# Designing a nanobody against a Methylobacterium helix-turn-helix regulator

The target was a helix-turn-helix transcriptional regulator from Methylobacterium.

Target sequence: MDIELAARQLEALGNPTRLKVYRALAGAGREGLPVGELQRRVGIPASTLSHHLRRLIETGLAVQERQATTLLSRAVQPAMRSLVAFLAEGCGVD

Starting nanobody, numbered sequentially along the chain: QVQLVESGGGLVQAGGSLRLSCAASGFISGYPYRGWYRQAPGKEREFVAAISRLDGRTYYADSVKGRFTISRDNAKNTVYLQMNSLKPEDTAVYYCAVAKILDKDDPGAVDYWGQGTQVTVSS

Structure prediction before any mutation:
């Protein structure tokens, strides 16, 4: 894992609202969530959610796909596993 | 500056196989989707297959499911399209595509295109 990427991912997760967005996506599993459902769960304006999703997407923590008129977002689970493993390296935890 | 370099196109008999490659250079994070579209003479560009390089999820057009396989080599920043059981209807220019958001039904959602490689399937 590249330390520059890890730093950008940590910066992206270091915002309370954006962390809530990430955790909602991660909890939804492989299916992800429609943008409207994600907005309801986090309780923020659509433009604010779009901004946070963009930051997560730019760092590889989330992806989006359009299915007909529905925009689905999901967490990239392998990216989170890599980040956690990178941070835990050398500190004696599994 | 993003560049996409396609290879592997050519002439093949029906029932044969080809493997397309698309290597990306100058390309960084934020564009997880890699894929292939194709355009036959007189037709619009249509989706063929895509893969997320971040989690490996794959997507296929119904017309190619079971015959084509998309794969990735993230170390080489390259995606491959293995095309088996080729039919004359598969004849087209195949374009490598890169996107931030996958929208299979809208080529306008593609952020970067390759120059295209010709695939010709003779009967």

All structures were computed, and the effect of each sequence change was inferred from those predictions rather than measured.

## The target strand and the loops around it

The first step changed binder tyrosine 33 to glycine in CDR1 and tyrosine 59 to arginine in CDR2. Tyr33 had rested against target Val63 and Gln64 and hydrogen-bonded to the Gln64 backbone, while Tyr59 had lain against target Glu65 and hydrogen-bonded to both it and Arg74. Predicted affinity was far lower, and the starting design remained the parent. The variant could not be placed reliably on the target, probably because two rings that combined packing with hydrogen bonding had been removed at once.

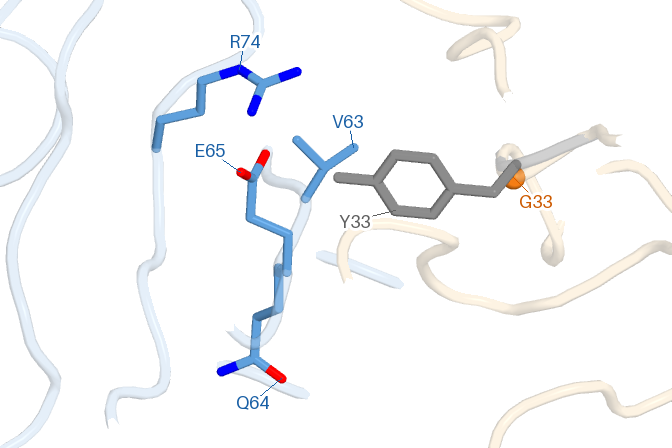
Tyrosine 33 to glycine, overlaid on the parent's pose near target Val63, Gln64, Glu65 and Arg74, with the old side chain gray, the new one orange and target residues blue. The close-ups each come from a single predicted structure, whose polar contacts are dashed; only those that persist from model to model count as bonds in the text.

The second step changed serine 29 to proline, at a CDR1 position with no consistent contact with the target. Predicted affinity rose, and this variant became the parent. Pro29 made no consistent contact either, so direct interactions did not explain the gain. Proline restricts backbone rotation and may have held the loop in a suitable shape.

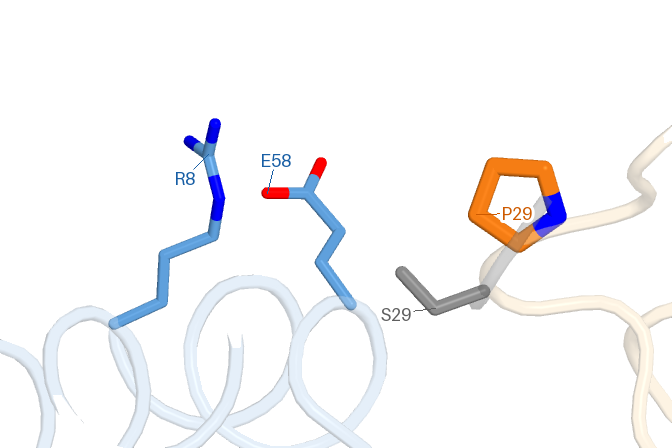
Serine 29 to proline, with target Arg8 and Glu58.

In CDR3, the third step changed leucine 102 to phenylalanine. Leu102 had packed against target Glu65 and formed backbone-to-backbone hydrogen bonds with Gln64 and Arg66. Predicted affinity was essentially unchanged, and the parent was retained. Phe102 made the same contacts, which suggested that either hydrophobic side chain could support this pairing of backbones.

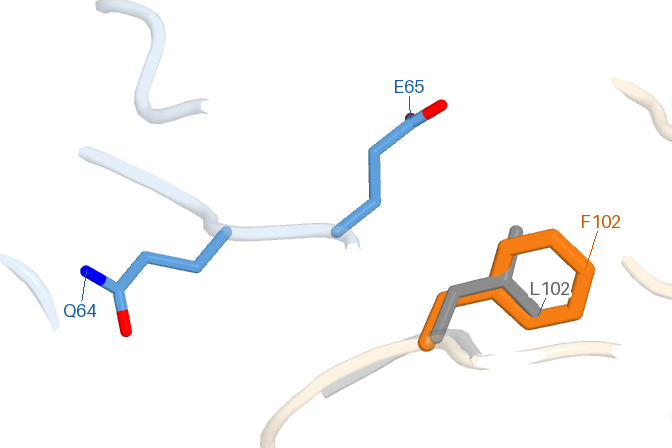
Leucine 102 to phenylalanine, with target Gln64 and Glu65.

The fourth step changed tyrosine 33 to methionine and tyrosine 59 to glutamate, replacing the rings that met target Val63, Gln64, Glu65 and Arg74. The pair was rejected, with much lower predicted affinity. No dependable binding arrangement emerged. Methionine lacks the tyrosine hydroxyl, and glutamate would bring a negative charge close to target Glu65, so either could have been responsible.

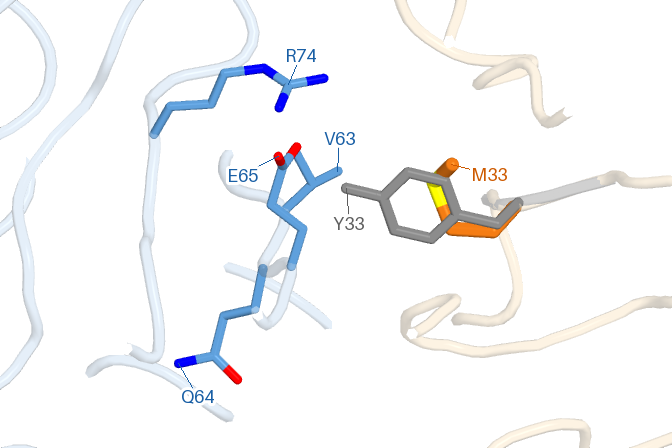
Tyrosine 33 to methionine, overlaid on the parent's pose near target Val63, Gln64, Glu65 and Arg74.

The fifth step changed aspartate 103 to glutamine in CDR3, where the aspartate had lain against target Arg66 and formed a salt bridge with it. Predicted affinity held roughly level, and the parent stayed. Gln103 kept the packing without the salt bridge. That charge pair apparently contributed little, as is common when water competes for both partners.

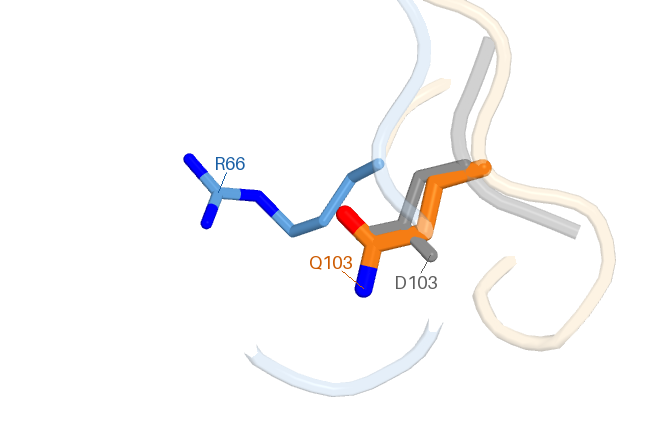
Aspartate 103 to glutamine, with target Arg66.

## The surroundings of target Glu65

The sixth step combined tyrosine 59 to arginine with leucine 102 to tyrosine. Both original residues had packed against target Glu65, with Tyr59 hydrogen-bonding to Glu65 and Arg74, and Leu102 to the backbone of Gln64 and Arg66. Predicted affinity fell steeply, and neither substitution was kept. Arg59 formed a salt bridge with Glu65 but sat near the like charge of target Arg74. Tyr102 retained the Glu65 packing and the Arg66 bond, but not the bond to Gln64. Repulsion and weaker backbone pairing were both plausible causes.

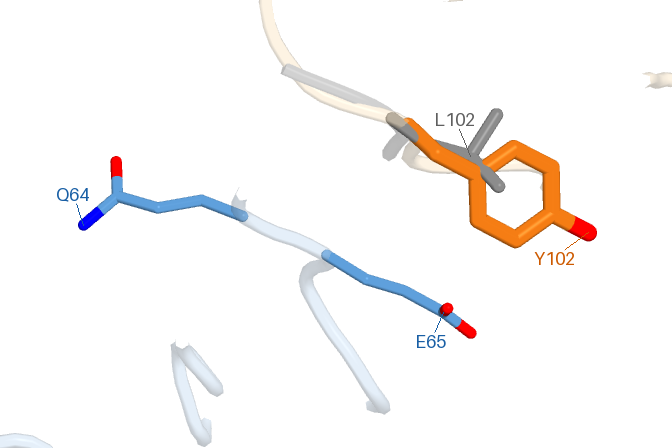
Leucine 102 to tyrosine, with target Gln64 and Glu65.

The seventh step changed tyrosine 33 to leucine and tyrosine 59 to phenylalanine, again at the positions that hydrogen-bonded to target Gln64, Glu65 and Arg74. The result was a large drop in predicted affinity, and the parent stood. The position of the binder became uncertain. Both replacements were hydrophobic and one was still aromatic, which suggested that at least one tyrosine was needed for its hydroxyl or its exact shape.

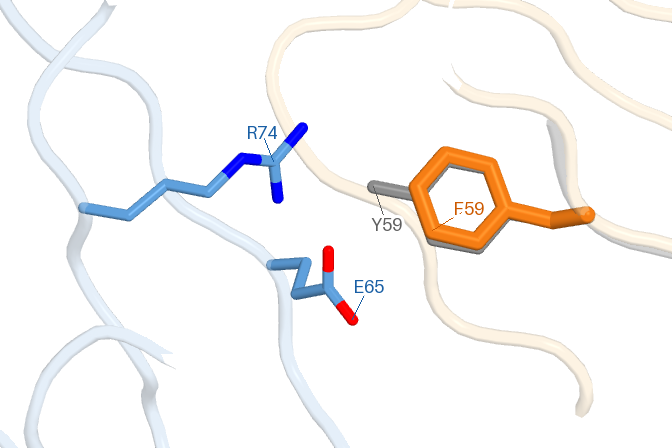
Tyrosine 59 to phenylalanine, overlaid on the parent's pose near target Glu65 and Arg74.

## The rim of the interface

The eighth step changed glycine 30 to leucine in CDR1 and lysine 104 to tyrosine in CDR3. Gly30 had only grazed the target helix at Ile57 and Glu58, and Lys104 had no regular partner. Predicted affinity was lower, so the variant was set aside. Leu30 packed against target Glu58, and Tyr104 brushed Glu65, Arg66 and Gln67. Elsewhere, binder Arg57 lost its packing against target Arg74, and binder Leu102 its backbone bond to Gln64. Added bulk at the rim may have displaced more useful contacts.

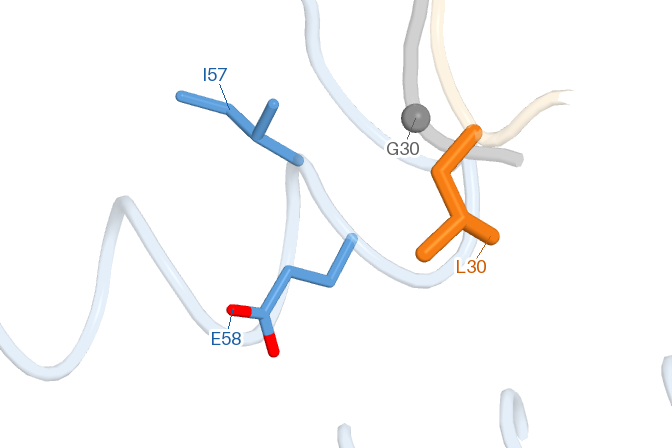
Glycine 30 to leucine, with target Ile57 and Glu58.

## CDR2 and CDR3 at target Arg74 and Arg66

The ninth step changed aspartate 55 to glutamine. This CDR2 aspartate had formed a salt bridge with target Arg74 and rested against Pro78. Predicted affinity was far lower, and the substitution was discarded. The variant had no well-defined position on the target. Although the same exchange had been tolerated at position 103, this site appeared to need the negative charge, the short side chain or both. The charge may also have offset binder Arg57, which lay near target Arg30 and Arg74.

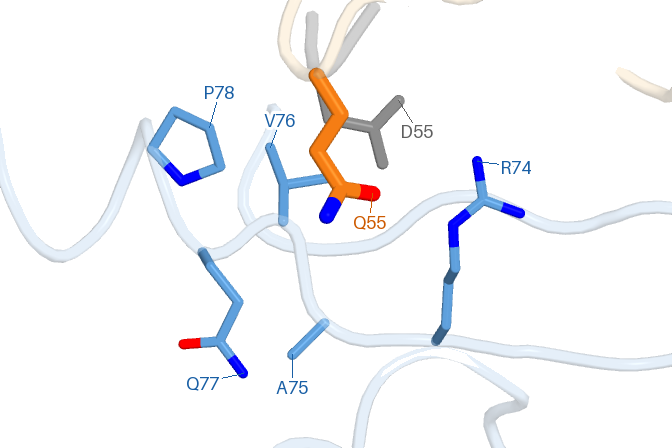
Aspartate 55 to glutamine, overlaid on the parent's pose near target Arg74, Ala75, Val76, Gln77 and Pro78.

The tenth step combined leucine 102 to phenylalanine with aspartate 103 to glutamine, at the residues that ran along target Gln64 to Arg66 and made the Arg66 salt bridge. Together they gave higher predicted affinity, although neither had done so alone, and both were carried into a new parent. Phe102 preserved the leucine's contacts, Gln103 packed against Arg66 without a salt bridge, and binder Ile101 gained packing against target Glu65 relative to the previous parent. The pair may have seated CDR3 more closely along the strand.

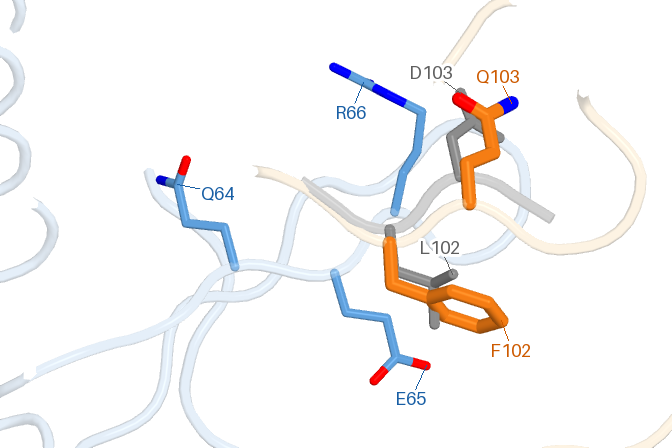
Leucine 102 to phenylalanine and aspartate 103 to glutamine, with target Gln64, Glu65 and Arg66.

The eleventh step changed aspartate 55 to valine and isoleucine 101 to glutamate. Asp55 had engaged target Arg74 and Pro78, and Ile101 in CDR3 had packed against Gln64 and Glu65. A sharp fall in predicted affinity left the parent in place. No trustworthy complex was obtained. Valine, like glutamine earlier, could not form the salt bridge, and Glu101 may additionally have been repelled by target Glu65, though it was not tested alone.

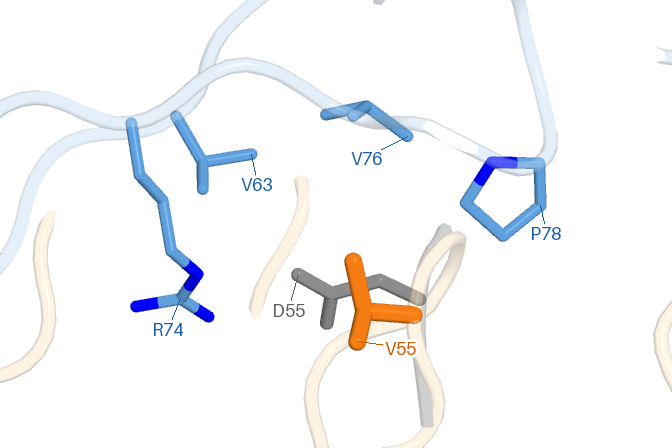
Aspartate 55 to valine, overlaid on the parent's pose near target Val63, Arg74, Val76 and Pro78.

The twelfth step changed phenylalanine 102 to aspartate, at the residue that packed against target Glu65 and paired with the backbone of Gln64 and Arg66. This variant had much lower predicted affinity and was dropped. Its placement on the target was unresolved. The side chain evidently mattered even where the hydrogen bonds came from the backbone, probably because aspartate offered little packing surface and put a negative charge beside Glu65.

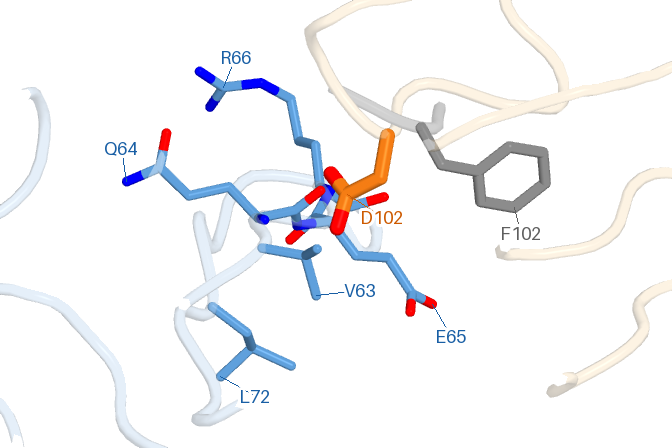
Phenylalanine 102 to aspartate, overlaid on the parent's pose near target Val63, Gln64, Glu65, Arg66 and Leu72.

## The target helix and the adjoining strand

The thirteenth step reverted proline 29 to serine and phenylalanine 102 to leucine. In this parent, Pro29 lightly touched target Leu5 and the stretch from Ile57 to Gly60, while Phe102 made its contacts with Gln64, Glu65 and Arg66. Predicted affinity declined, so proline and phenylalanine stayed. Ser29 had no lasting contact, and Leu102 kept only the backbone bond to Arg66. Leucine had also bonded to Gln64 when Pro29 was present, hinting that CDR1 influenced how CDR3 sat.

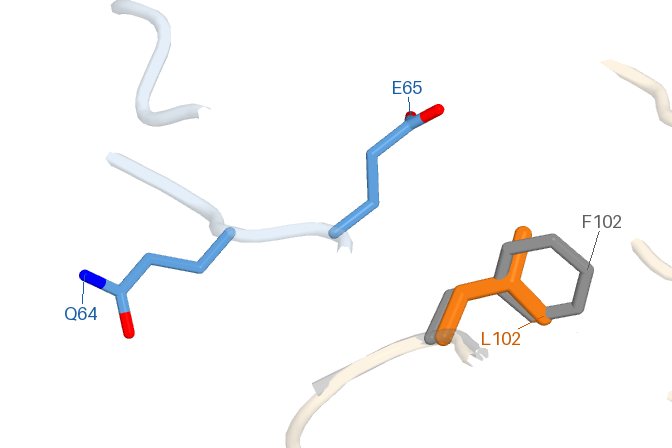
Phenylalanine 102 to leucine, with target Gln64 and Glu65.

The fourteenth step changed isoleucine 28 to threonine, at a CDR1 residue without persistent target contact. Predicted affinity was higher, and the variant took over as parent. Thr28 likewise made no persistent contact, but its neighbor Pro29 now packed against target Thr59. The effect was presumably indirect, with the smaller, more polar side chain letting the loop settle against the helix.

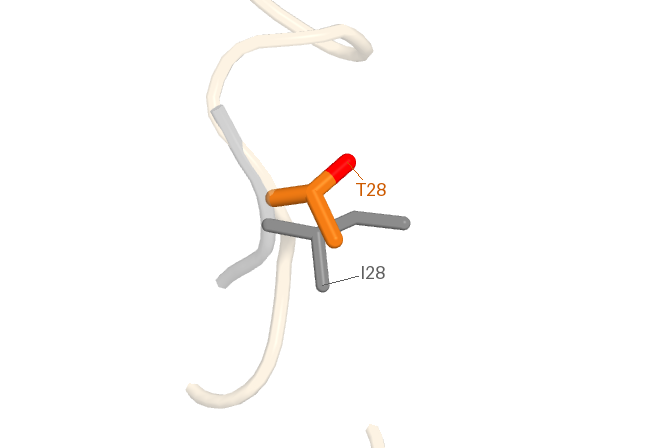
Isoleucine 28 to threonine, with no target residue close enough to be drawn.

The fifteenth step changed tyrosine 59 to arginine on its own, replacing the ring that lay against target Glu65 and hydrogen-bonded to Glu65 and Arg74. Predicted affinity went down, and the tyrosine was retained. Arg59 again formed a salt bridge with Glu65 while lying near Arg74, and binder Arg57 gained packing against target Arg30. A neutral tyrosine can bond to both members of an oppositely charged pair, whereas arginine attracts one and repels the other, which likely explained the loss.

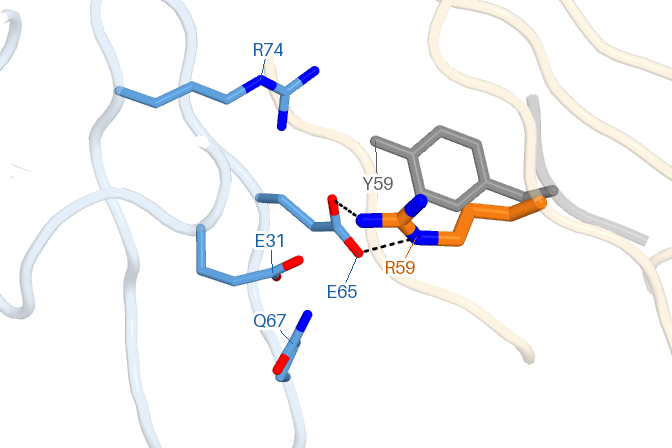
Tyrosine 59 to arginine, with target Glu31, Glu65, Gln67 and Arg74.

The sixteenth step changed proline 32 to phenylalanine in CDR1, where the proline had rested on target Val63. Predicted affinity was far lower, and the parent was kept. The model found no convincing way to seat the variant. The larger ring may not have fitted, or the loop may have depended on the rigidity of proline.

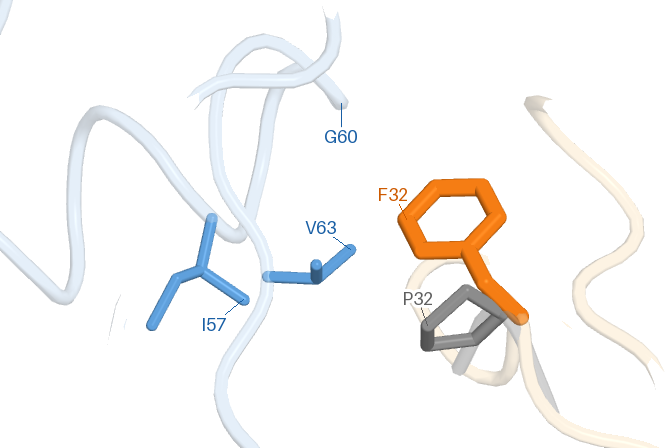
Proline 32 to phenylalanine, overlaid on the parent's pose near target Ile57, Gly60 and Val63.

## The resulting interface

The best design came from the fourteenth step and carried Thr28, Pro29, Phe102 and Gln103. Its interface was modelled with confidence, and its predicted affinity was far higher than that of the starting nanobody.

Final sequence: QVQLVESGGGLVQAGGSLRLSCAASGFTPGYPYRGWYRQAPGKEREFVAAISRLDGRTYYADSVKGRFTISRDNAKNTVYLQMNSLKPEDTAVYYCAVAKIFQKDDPGAVDYWGQGTQVTVSS

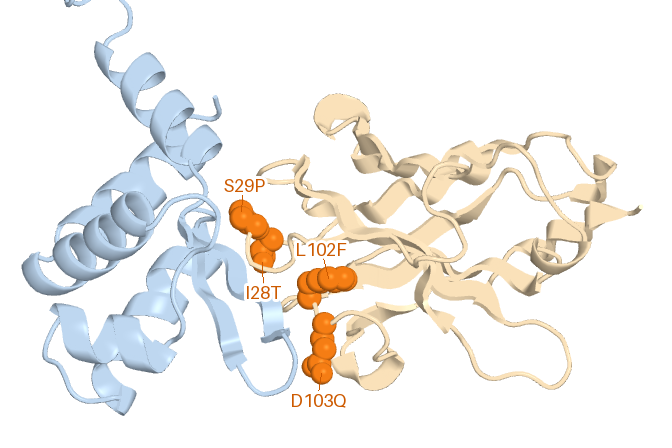
The final complex, with the target pale blue, the binder pale orange and side chains differing from the start as orange spheres.

The predictions favored a binder built around the target strand from Val63 to Arg66 and the nearby Arg74. They preferred a compact proline at binder position 32 against Val63, a short acid at 55 opposite Arg74, and a neutral tyrosine at 59 linking Glu65 and Arg74. Tyr33 and Ile101 also lay along the strand and appeared worth keeping, although neither was substituted alone. Binder Leu54, against target Gly60 and Val76, and binder Arg57 were never varied.

In CDR3, the predictions favored a hydrophobic residue at 102 with its backbone paired to the target, ideally phenylalanine accompanied by glutamine at 103. The salt bridge to target Arg66 was dispensable. In CDR1, they favored Thr28 and Pro29, probably for their effect on loop shape. They disfavored removing the acid at 55, placing arginine at 59 or aspartate at 102, putting a bulky ring at 32, replacing both tyrosines, and introducing Leu30 and Tyr104 together at the rim.